Target, a bacterial Dabb family protein: MAIRHVFLWNVTPDADPVFVLNRLNELPDTIPGALSWTSGAHQGEEGNSGALWQYALVADYPSMEALEAYSDHPFHQQVVEELLPFFADRAVCDFALGEAEASN

Starting antibody Fv, numbered sequentially along its heavy (HC) and light (LC) chains: VH: EVQLVESGGGLVQPGGSLRLSCAASGFSIKIVDIHWVRQAPGKGLEWVGWIEGYRGDTDYADSVKGRFTISADTSKNTAYLQMNSLRAEDTAVYYCARTSFVSPSPYYWGQGTLVTVSS VL: DIQMTQSPSSLSASVGDRVTITCRASQDIGNSLAWYQQKPGKAPKLLIYSAGYRPSGVPSRFSGSGSGTDFTLTISSLQPEDFATYYCQQDYDSIYTFGQGTKVEIK

Folding the sequences together gives this model.
């Protein structure tokens, strides 16, 4: 069952947001397994109940085991540790694709 | 290899204090959460508390709140459990554990260290 | 705050049996439930996270199911190394709680 990994973040005021985005996009170049990987900056003005999320990435994996392997990869750990000082906030949502259709 | 090693357990009198250490290797404690879980002799598991590795946010079980403090020293890659005002019911094996990146639950566990609170 | 109640407290089974252990949460916790195995003198081992996912290296005979308040751990064919105590644990809020444990013994 494929998993959609959604990662949202805001950068600290002094961070270079282009560096952060580009560094995150190196992950699928080095770590195999993603079915798809898309990222970008917030483009709208529609608010939410809190601060806007400035950036998102969305990646699909063929299974939770594949997402776990990606998350445990040494390069992923290195990038997370490097980028932690630049995140003002972040959120993750991992969900199954076609779960309602795949319920058997 | 991911490894956590608890130390600092021993015999202490009621009302005393003790600090446990959780030395981590194979990963940086900044990128995960560290949990403390205890088990009294012959009893089940009891969650004690946690620390978020980067920001240092903590929370505690009601049974230890106000008496126990979890901290981390990222330069030593070590988490700590400071236990004050110890009671007989605090006698247990104390485990530290870290989370994975796909679940907020304890995933990798240390071997445990025994704390005995006795007159 | 969130109480976790396991059933049964203990059971006896033979190698090859299908074993089912249940866990009930005192409130809706979605899929925020983990299962652990513990052998005497050893640290707990994570068997199931998020109600139904196995960590790498956990045998496929272990499966988890359920959501909301009622959860089940199933061992499809009990092996000699599976005689242990099993715990459920919720990670729904910032304060985690364990069930009281289920001891699985050889018949």
């Amino acid at each position: 069952m494929a998993i959609r990994h959604v990662f949202l973040w805001n950068v600290t005021p002094d961070a270079d947001p282009v560096f952060v985005l580009n560094r995150l996009n190196e992950l699928p170049d080095t770590i195999p397994g993603a079915l798809s990987w898309t990222s970008g900056a917030h483009q709208g003005e529609e608010g939410n109940s809190g601060a806007l999320w400035q950036y998102a990435l969305v990646a699909d994996y063929p299974s939770m085991e594949a997402l776990e392997a990606y998350s445990d990869h040494p390069f992923h750990q290195q990038v997370v540790e490097e980028l932690l000082p630049f995140f003002a906030d972040r959120a993750v949502c991992d969900f199954a694709l076609g779960e309602a259709e795949a319920s058997n | 290899e991911v490894q956590l090693v608890e130390s600092g357990g021993g015999l202490v009198q009621p009302g005393g204090s003790l600090r446990l250490s959780c030395a981590a290797s194979g990963f940086s404690i900044k990128i995960v959460d560290i949990h403390w879980v205890r088990q009294a002799p012959g009893k089940g598991l009891e969650w004690v508390g946690w620390i978020e590795g980067y920001r240092g946010d903590t929370d505690y079980a009601d049974s230890v709140k106000g008496r126990f403090t979890i901290s981390a020293d990222t330069s030593k890659n070590t988490a700590y459990l400071q236990m004050n005002s110890l009671r007989a019911e605090d006698t247990a094996v104390y485990y530290c554990a870290r989370t994975s990146f796909v679940s907020p639950s304890p995933y990798y566990w240390g071997q445990g260290t025994l704390v005995t609170v006795s007159s | 705050d969130i109480q976790m109640t396991q059933s049964p407290s203990s059971l006896s089974a033979s190698v090859g049996d299908r074993v089912t252990i249940t866990c009930r949460a005192s409130q809706d916790i979605g899929n925020s439930l983990a299962w652990y195995q513990q052998k005497p003198g050893k640290a707990p081992k994570l068997l199931i996270y998020s109600a139904g996912y196995r960590p790498s290296g956990v045998p496929s005979r272990f499966s988890g199911s359920g959501s909301g308040t009622d959860f089940t751990l199933t061992i499809s064919s009990l092996q000699p190394e599976d005689f242990a105590t099993y715990y459920c644990q919720q990670d729904y809020d910032s304060i985690y709680t364990f069930g009281q444990g289920t001891k699985v013994e050889i018949k």

All structures and effects on binding were computed, not measured, and reflect how a prediction model judged the interface.

## Mutant 1

HC S28R and V32F in CDR-H1 were combined with HC Y54F in CDR-H2. S28 had hydrogen-bonded to target E81, V32 had no stable partner, and Y54 had rested on target L84. Relative to the starting design, the mutant was predicted to improve binding, and it became the working design.

HC R28 formed a salt bridge with target E81, HC F32 reached target Q77, and HC F54 covered target L84 and P85. HC F101 also traded target Q77 for H76 and V80. Charge pairing and broader nonpolar contact probably helped, though no single mutation could be credited.

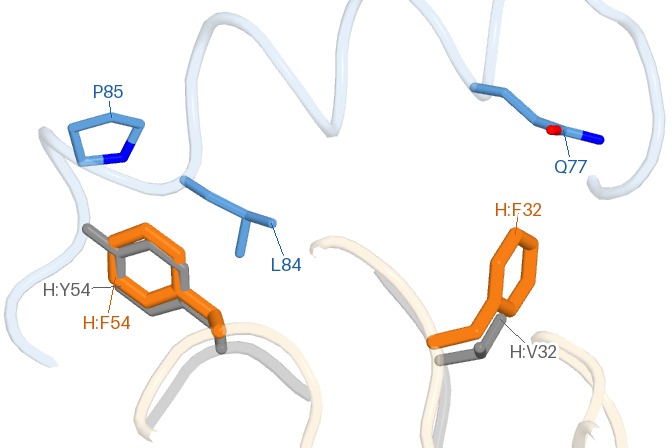
HC Y54F and V32F, with old side chains in gray and new ones in orange, beside target Q77, L84 and P85 in blue. These views use one predicted model apiece and draw its polar contacts as dashes; some don't hold up in repeat predictions, and the text doesn't count them.

## Mutant 2

HC E52Y and F54W in CDR-H2 came with LC R54T in CDR-L2. HC E52 had grazed target R90, HC F54 had covered target L84 and P85, and LC R54 had brushed target E68. Set against the working design, the mutant was predicted to bind far more weakly and was dropped.

Its position on the target was too uncertain for contacts to explain the loss. Two bulkier side chains may have crowded CDR-H2.

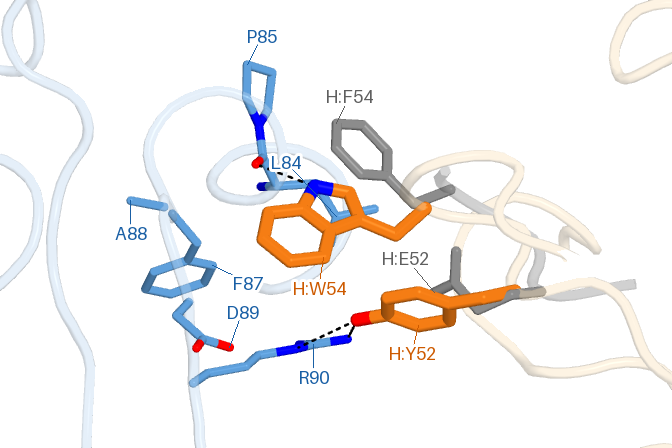
HC F54W and E52Y near target L84, P85 and F87 through R90.

## Mutant 3

HC F27L in CDR-H1 was paired with HC Y107D in CDR-H3. F27 had skimmed target Q77, while Y107 had lain against target E68 and hydrogen-bonded to it. Adding these mutations was expected to make binding much weaker, so neither was kept.

HC D107 had no lasting contact, plausibly because it and target E68 were both negatively charged. HC R55 lost its hydrogen bond to the target A88 backbone, and LC Y49 left target M64. New backbone hydrogen bonds from HC G26 and R28 to target Q77 apparently did not compensate.

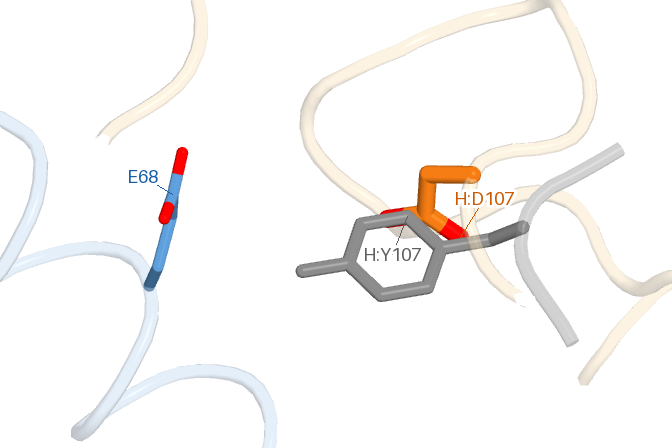
HC Y107D beside target E68.

## Mutant 4

HC R28H and I31F in CDR-H1 accompanied HC Y107R in CDR-H3. R28 had paired with target E81, I31 had nestled among target Q77, V80, E81 and L84, and Y107 had hydrogen-bonded to target E68. The computed verdict was that the combination seemed to hurt binding badly, and it was discarded.

No reliable binding geometry emerged. Phenylalanine may have fitted the target helix poorly, and a mostly neutral histidine would be a poor stand-in for arginine in a salt bridge.

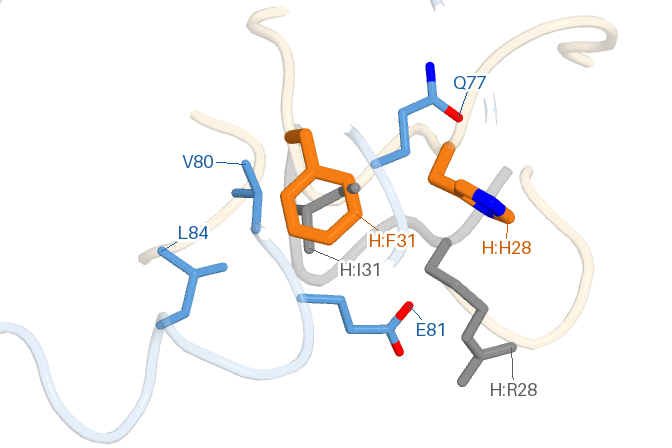
HC I31F and R28H with target Q77, V80, E81 and L84.

## Mutant 5

HC K30Y was made alone in CDR-H1. The lysine had formed a salt bridge with target E81 at the start, but in the working design it only brushed target L84. The modelled effect was to improve binding, and this mutant became the working design.

HC Y30 lay across target E81 and L84, although HC R55 lost its hydrogen bond to the target A88 backbone. With HC R28 already supplying a positive charge, a side chain that packed against the helix was probably more useful than a loosely engaged lysine.

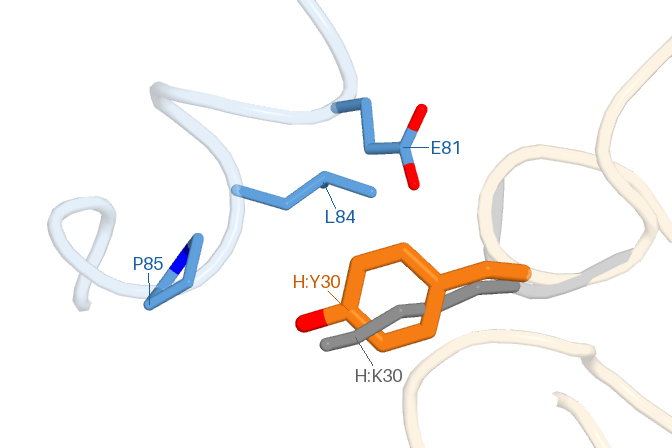
HC K30Y beside target E81, L84 and P85.

## Mutant 6

LC G52I and P55G both fell in CDR-L2. G52 had made no consistent contact, and P55 had only just reached target E68. Compared with the working design, the mutant was predicted to bind more tightly, and both mutations were carried forward.

Neither new residue engaged the target steadily, so the contacts did not explain the gain. An indirect effect on loop shape was possible.

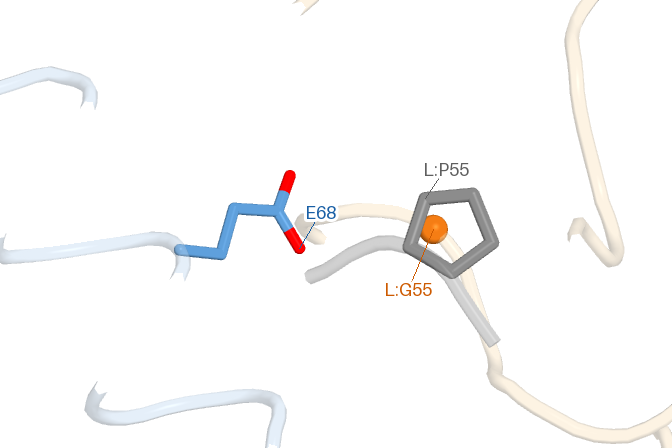
LC P55G near target E68.

## Mutant 7

HC R28S and I31H changed CDR-H1. R28 had held the salt bridge to target E81, and I31 had sat against target Q77, V80, E81 and L84. Introducing the pair was expected to weaken binding greatly, and the working design stood.

The antibody could not be placed with confidence. Removing the charge pair and putting a polar ring near target V80 and L84 were both plausible causes. The starting design had a defined interface with HC S28, which cast more suspicion on I31H.

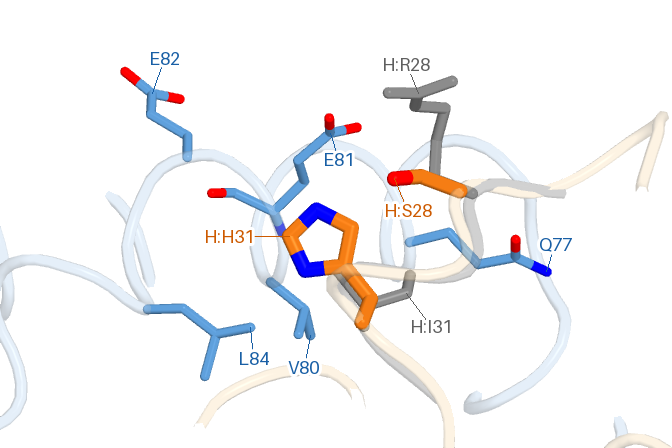
HC I31H and R28S, laid onto the earlier design's pose, with target Q77, V80, E81 and L84.

## Mutant 8

HC F27L in CDR-H1 and HC R98Y in CDR-H3 were joined by the framework mutation LC Y49R. F27 and R98 had lightly touched target Q77 and D72, respectively. Y49 had leaned on target M64 and hydrogen-bonded to target E68. In the prediction, this set seemed very harmful to binding, and it was not retained.

LC R49 still met target M64 but lost the hydrogen bond, and no salt bridge replaced it. HC Y98 had no steady partner. HC V102 gained target M64, and the HC G26 and R28 backbones bonded to target Q77. The lost tyrosine hydrogen bond or a shifted CDR-H1 may have outweighed those additions.

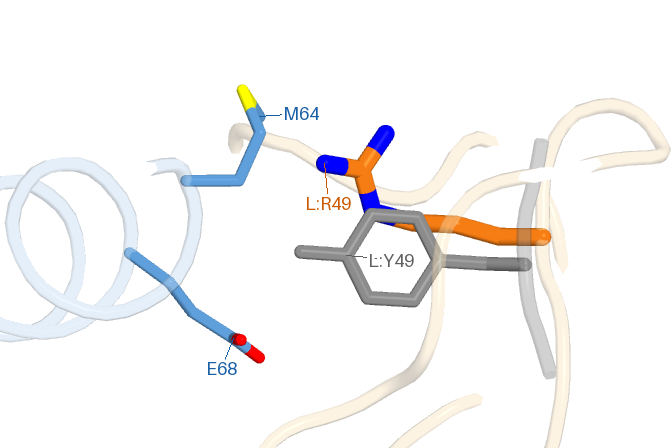
LC Y49R with target M64 and E68.

## Mutant 9

HC Y30I replaced the CDR-H1 tyrosine that had lain across target E81 and L84. It did essentially nothing to predicted binding, so the tyrosine stayed.

HC I30 kept the contact with target E81 but not L84, suggesting that the latter was dispensable here. Since tyrosine had beaten lysine and isoleucine matched tyrosine, the useful feature was probably uncharged bulk against the helix, with or without a ring.

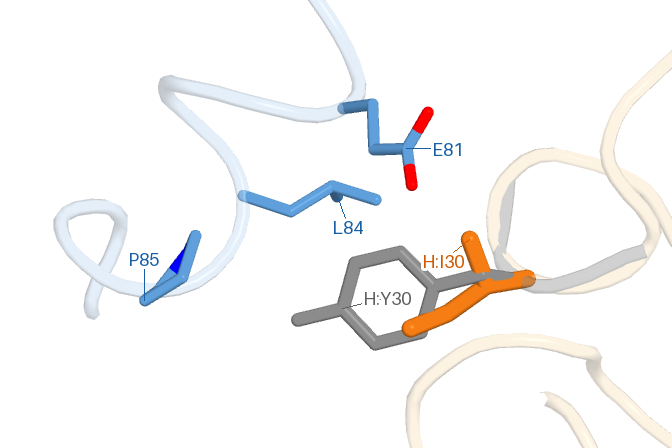
HC Y30I beside target E81, L84 and P85.

## Mutant 10

HC R28Y and Y30F were made together in CDR-H1. R28 had paired with target E81, and Y30 had covered target E81 and L84. Next to the working design, the mutant was computed to bind far more weakly and was set aside.

The modelled complex was too uncertain to interpret. Because HC position 30 had tolerated isoleucine, losing the arginine seemed a likelier cause than losing the tyrosine hydroxyl.

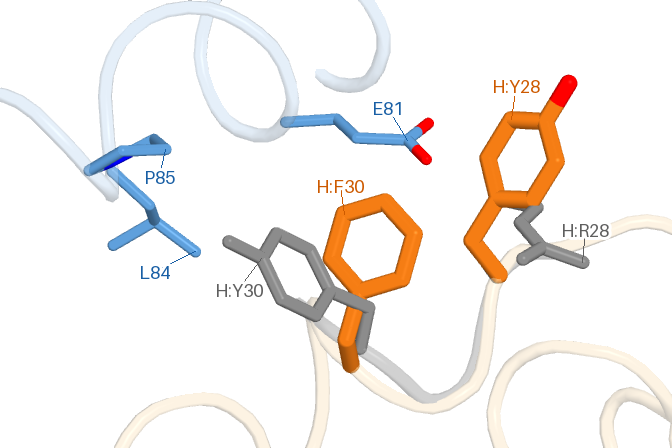
HC R28Y and Y30F, superimposed on the earlier design's pose, with target E81, L84 and P85.

## Mutant 11

HC F27Y added a hydroxyl to a CDR-H1 ring that had only skimmed target Q77. The addition was expected to make binding weaker, and phenylalanine was retained.

HC Y27 touched target Q77 just as lightly, so the contacts offered no explanation. This residue often tucks into the antibody and supports CDR-H1, where an extra polar group might fit poorly.

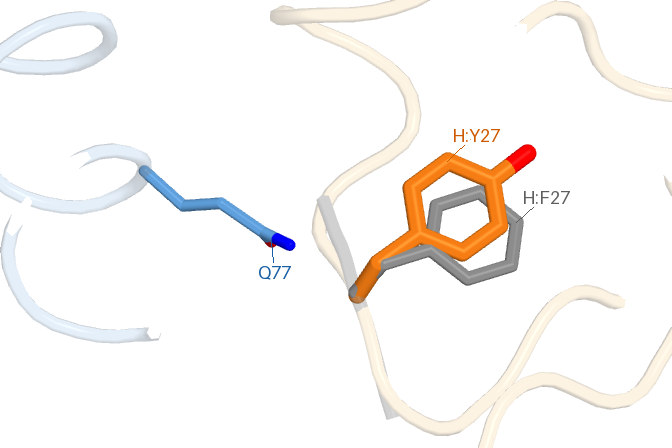
HC F27Y near target Q77.

## Mutant 12

HC F27S in CDR-H1 was combined with HC F54M in CDR-H2. F27 had grazed target Q77, and F54 had rested on target L84 and P85. As modelled, the pair seemed to damage binding severely and was dropped.

HC S27 remained marginal to the interface. HC M54 kept target L84 but exchanged P85 for R90, and HC Y30 came away from target E81. Weaker support for CDR-H1 and the loss of a flat ring against proline could both have contributed.

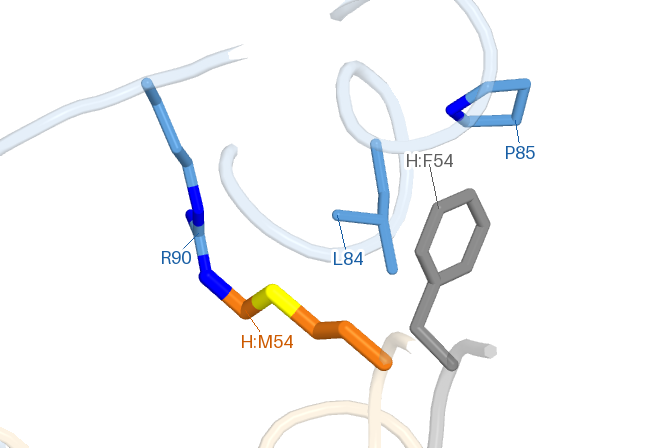
HC F54M with target L84, P85 and R90.

## Mutant 13

HC F101L changed the CDR-H3 residue that had spanned target S71, H76 and V80. Its predicted effect was to reduce binding, and the working design was unchanged.

HC L101 held only target S71. Leucine was still hydrophobic but apparently lacked the reach and broad face needed to meet target H76 and V80.

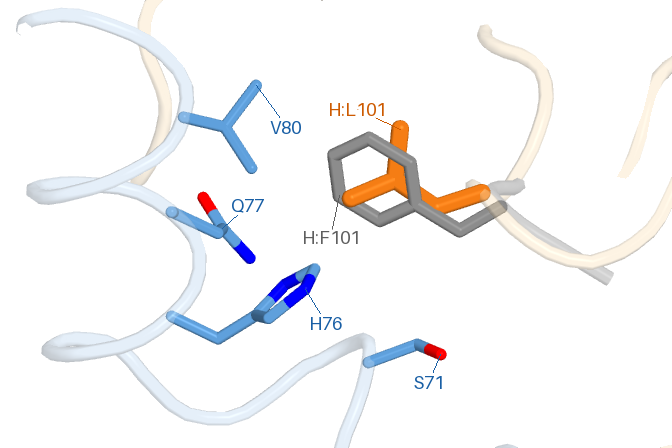
HC F101L among target S71, H76, Q77 and V80.

## Mutant 14

HC I31V in CDR-H1 came with HC Y107M and Y108N in CDR-H3. I31 had contacted target Q77, V80, E81 and L84, Y107 had hydrogen-bonded to target E68, and Y108 had brushed target D72. Against the working design, the mutant was predicted to bind less tightly and was not kept.

The shorter HC V31 lost target Q77 and L84, HC M107 scarcely reached target E68, and HC N108 had no stable contact. HC V102 picked up target L67. Thinner packing and the missing hydrogen bond were the likely costs.

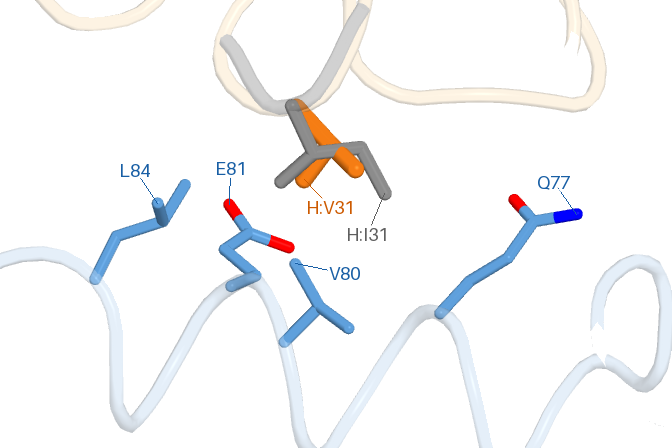
HC I31V against target Q77, V80, E81 and L84.

## Mutant 15

LC Y49D in the framework was paired with LC S56A in CDR-L2. Y49 had engaged target M64 and E68, while S56 had only grazed that glutamate. Making both mutations was expected to leave binding much weaker, so they were discarded.

Neither new residue held the target, though HC V102 gained target L67. Aspartate probably offered too little nonpolar surface for target M64 and brought a like charge near target E68.

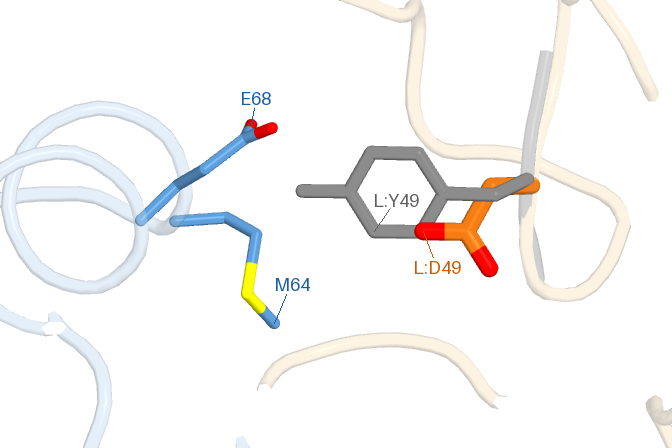
LC Y49D beside target M64 and E68.

## Mutant 16

HC F27V and R28N in CDR-H1 accompanied HC Y108E in CDR-H3. F27 had skimmed target Q77, R28 had formed the salt bridge to target E81, and Y108 had brushed target D72. The computed reading was that these seemed to hurt binding greatly, and none was adopted.

HC N28 made only a hydrogen bond to target E81, HC V27 stayed peripheral, and HC E108 had no lasting contact. The lost charge pair, reduced loop support and repulsion from target D72 were all possible causes.

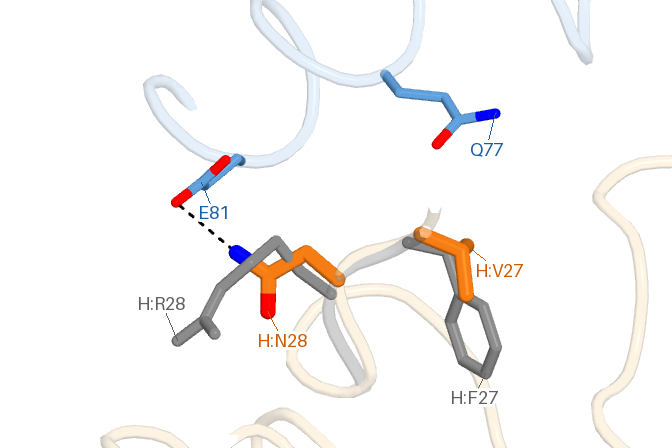
HC R28N and F27V with target Q77 and E81.

## Mutant 17

HC I31L in CDR-H1 was combined with HC F101L and V102I in CDR-H3. I31 had lain along target Q77, V80, E81 and L84, F101 had met target S71, H76 and V80, and V102 had rested on target E68. The modelled effect was a large reduction in binding, and the working design stayed.

No dependable arrangement on the target was found. F101L alone had cost less, suggesting that the other shape changes added to the damage even though they preserved hydrophobicity.

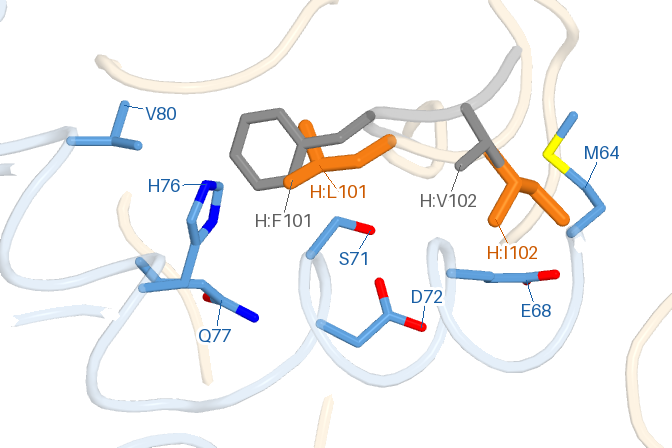
HC F101L and V102I, laid onto the earlier design's pose, near target E68, S71, H76 and V80.

## Final design

The best design overall was mutant 6: VH: EVQLVESGGGLVQPGGSLRLSCAASGFRIYIFDIHWVRQAPGKGLEWVGWIEGFRGDTDYADSVKGRFTISADTSKNTAYLQMNSLRAEDTAVYYCARTSFVSPSPYYWGQGTLVTVSS VL: DIQMTQSPSSLSASVGDRVTITCRASQDIGNSLAWYQQKPGKAPKLLIYSAIYRGSGVPSRFSGSGSGTDFTLTISSLQPEDFATYYCQQDYDSIYTFGQGTKVEIK

It carried HC S28R, K30Y, V32F and Y54F with LC G52I and P55G. It was predicted to bind far better than the starting design, with a confidently modelled interface.

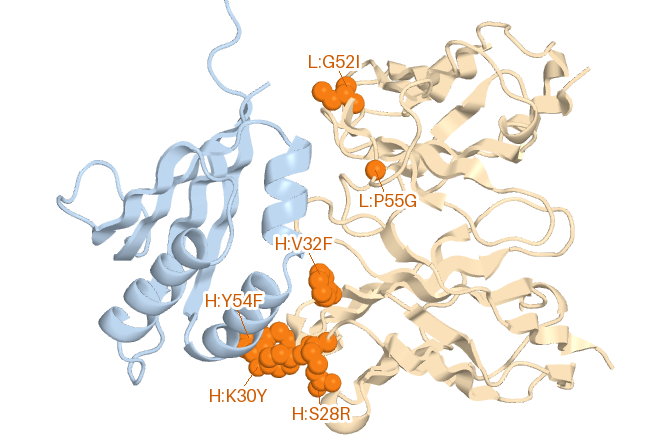
The final complex, with the target in pale blue, the antibody in pale orange and side chains that differ from the start as orange spheres.

## What the target wanted

The predictions favored close-fitting nonpolar side chains along the target's helices, with polar partners for its glutamates. Around target Q77 to P85, that meant arginine at HC 28 for the E81 salt bridge, tyrosine or isoleucine at HC 30, and isoleucine at HC 31. Phenylalanines at HC 32 and 54 completed this patch, though their benefit was seen only together with HC R28. Elsewhere, the favored residues were phenylalanine at HC 101 for target S71, H76 and V80, and tyrosines at HC 107 and LC 49 to hydrogen-bond with target E68. HC V102 also rested on that glutamate, while LC Y49 and Y53 covered target M64.

The predictions disfavored shrinking HC F101 or replacing HC F27, despite the latter's slight contact. Combined mutations also argued, less directly, against removing HC R28, reshaping HC I31, and placing acidic residues near target E68 or D72.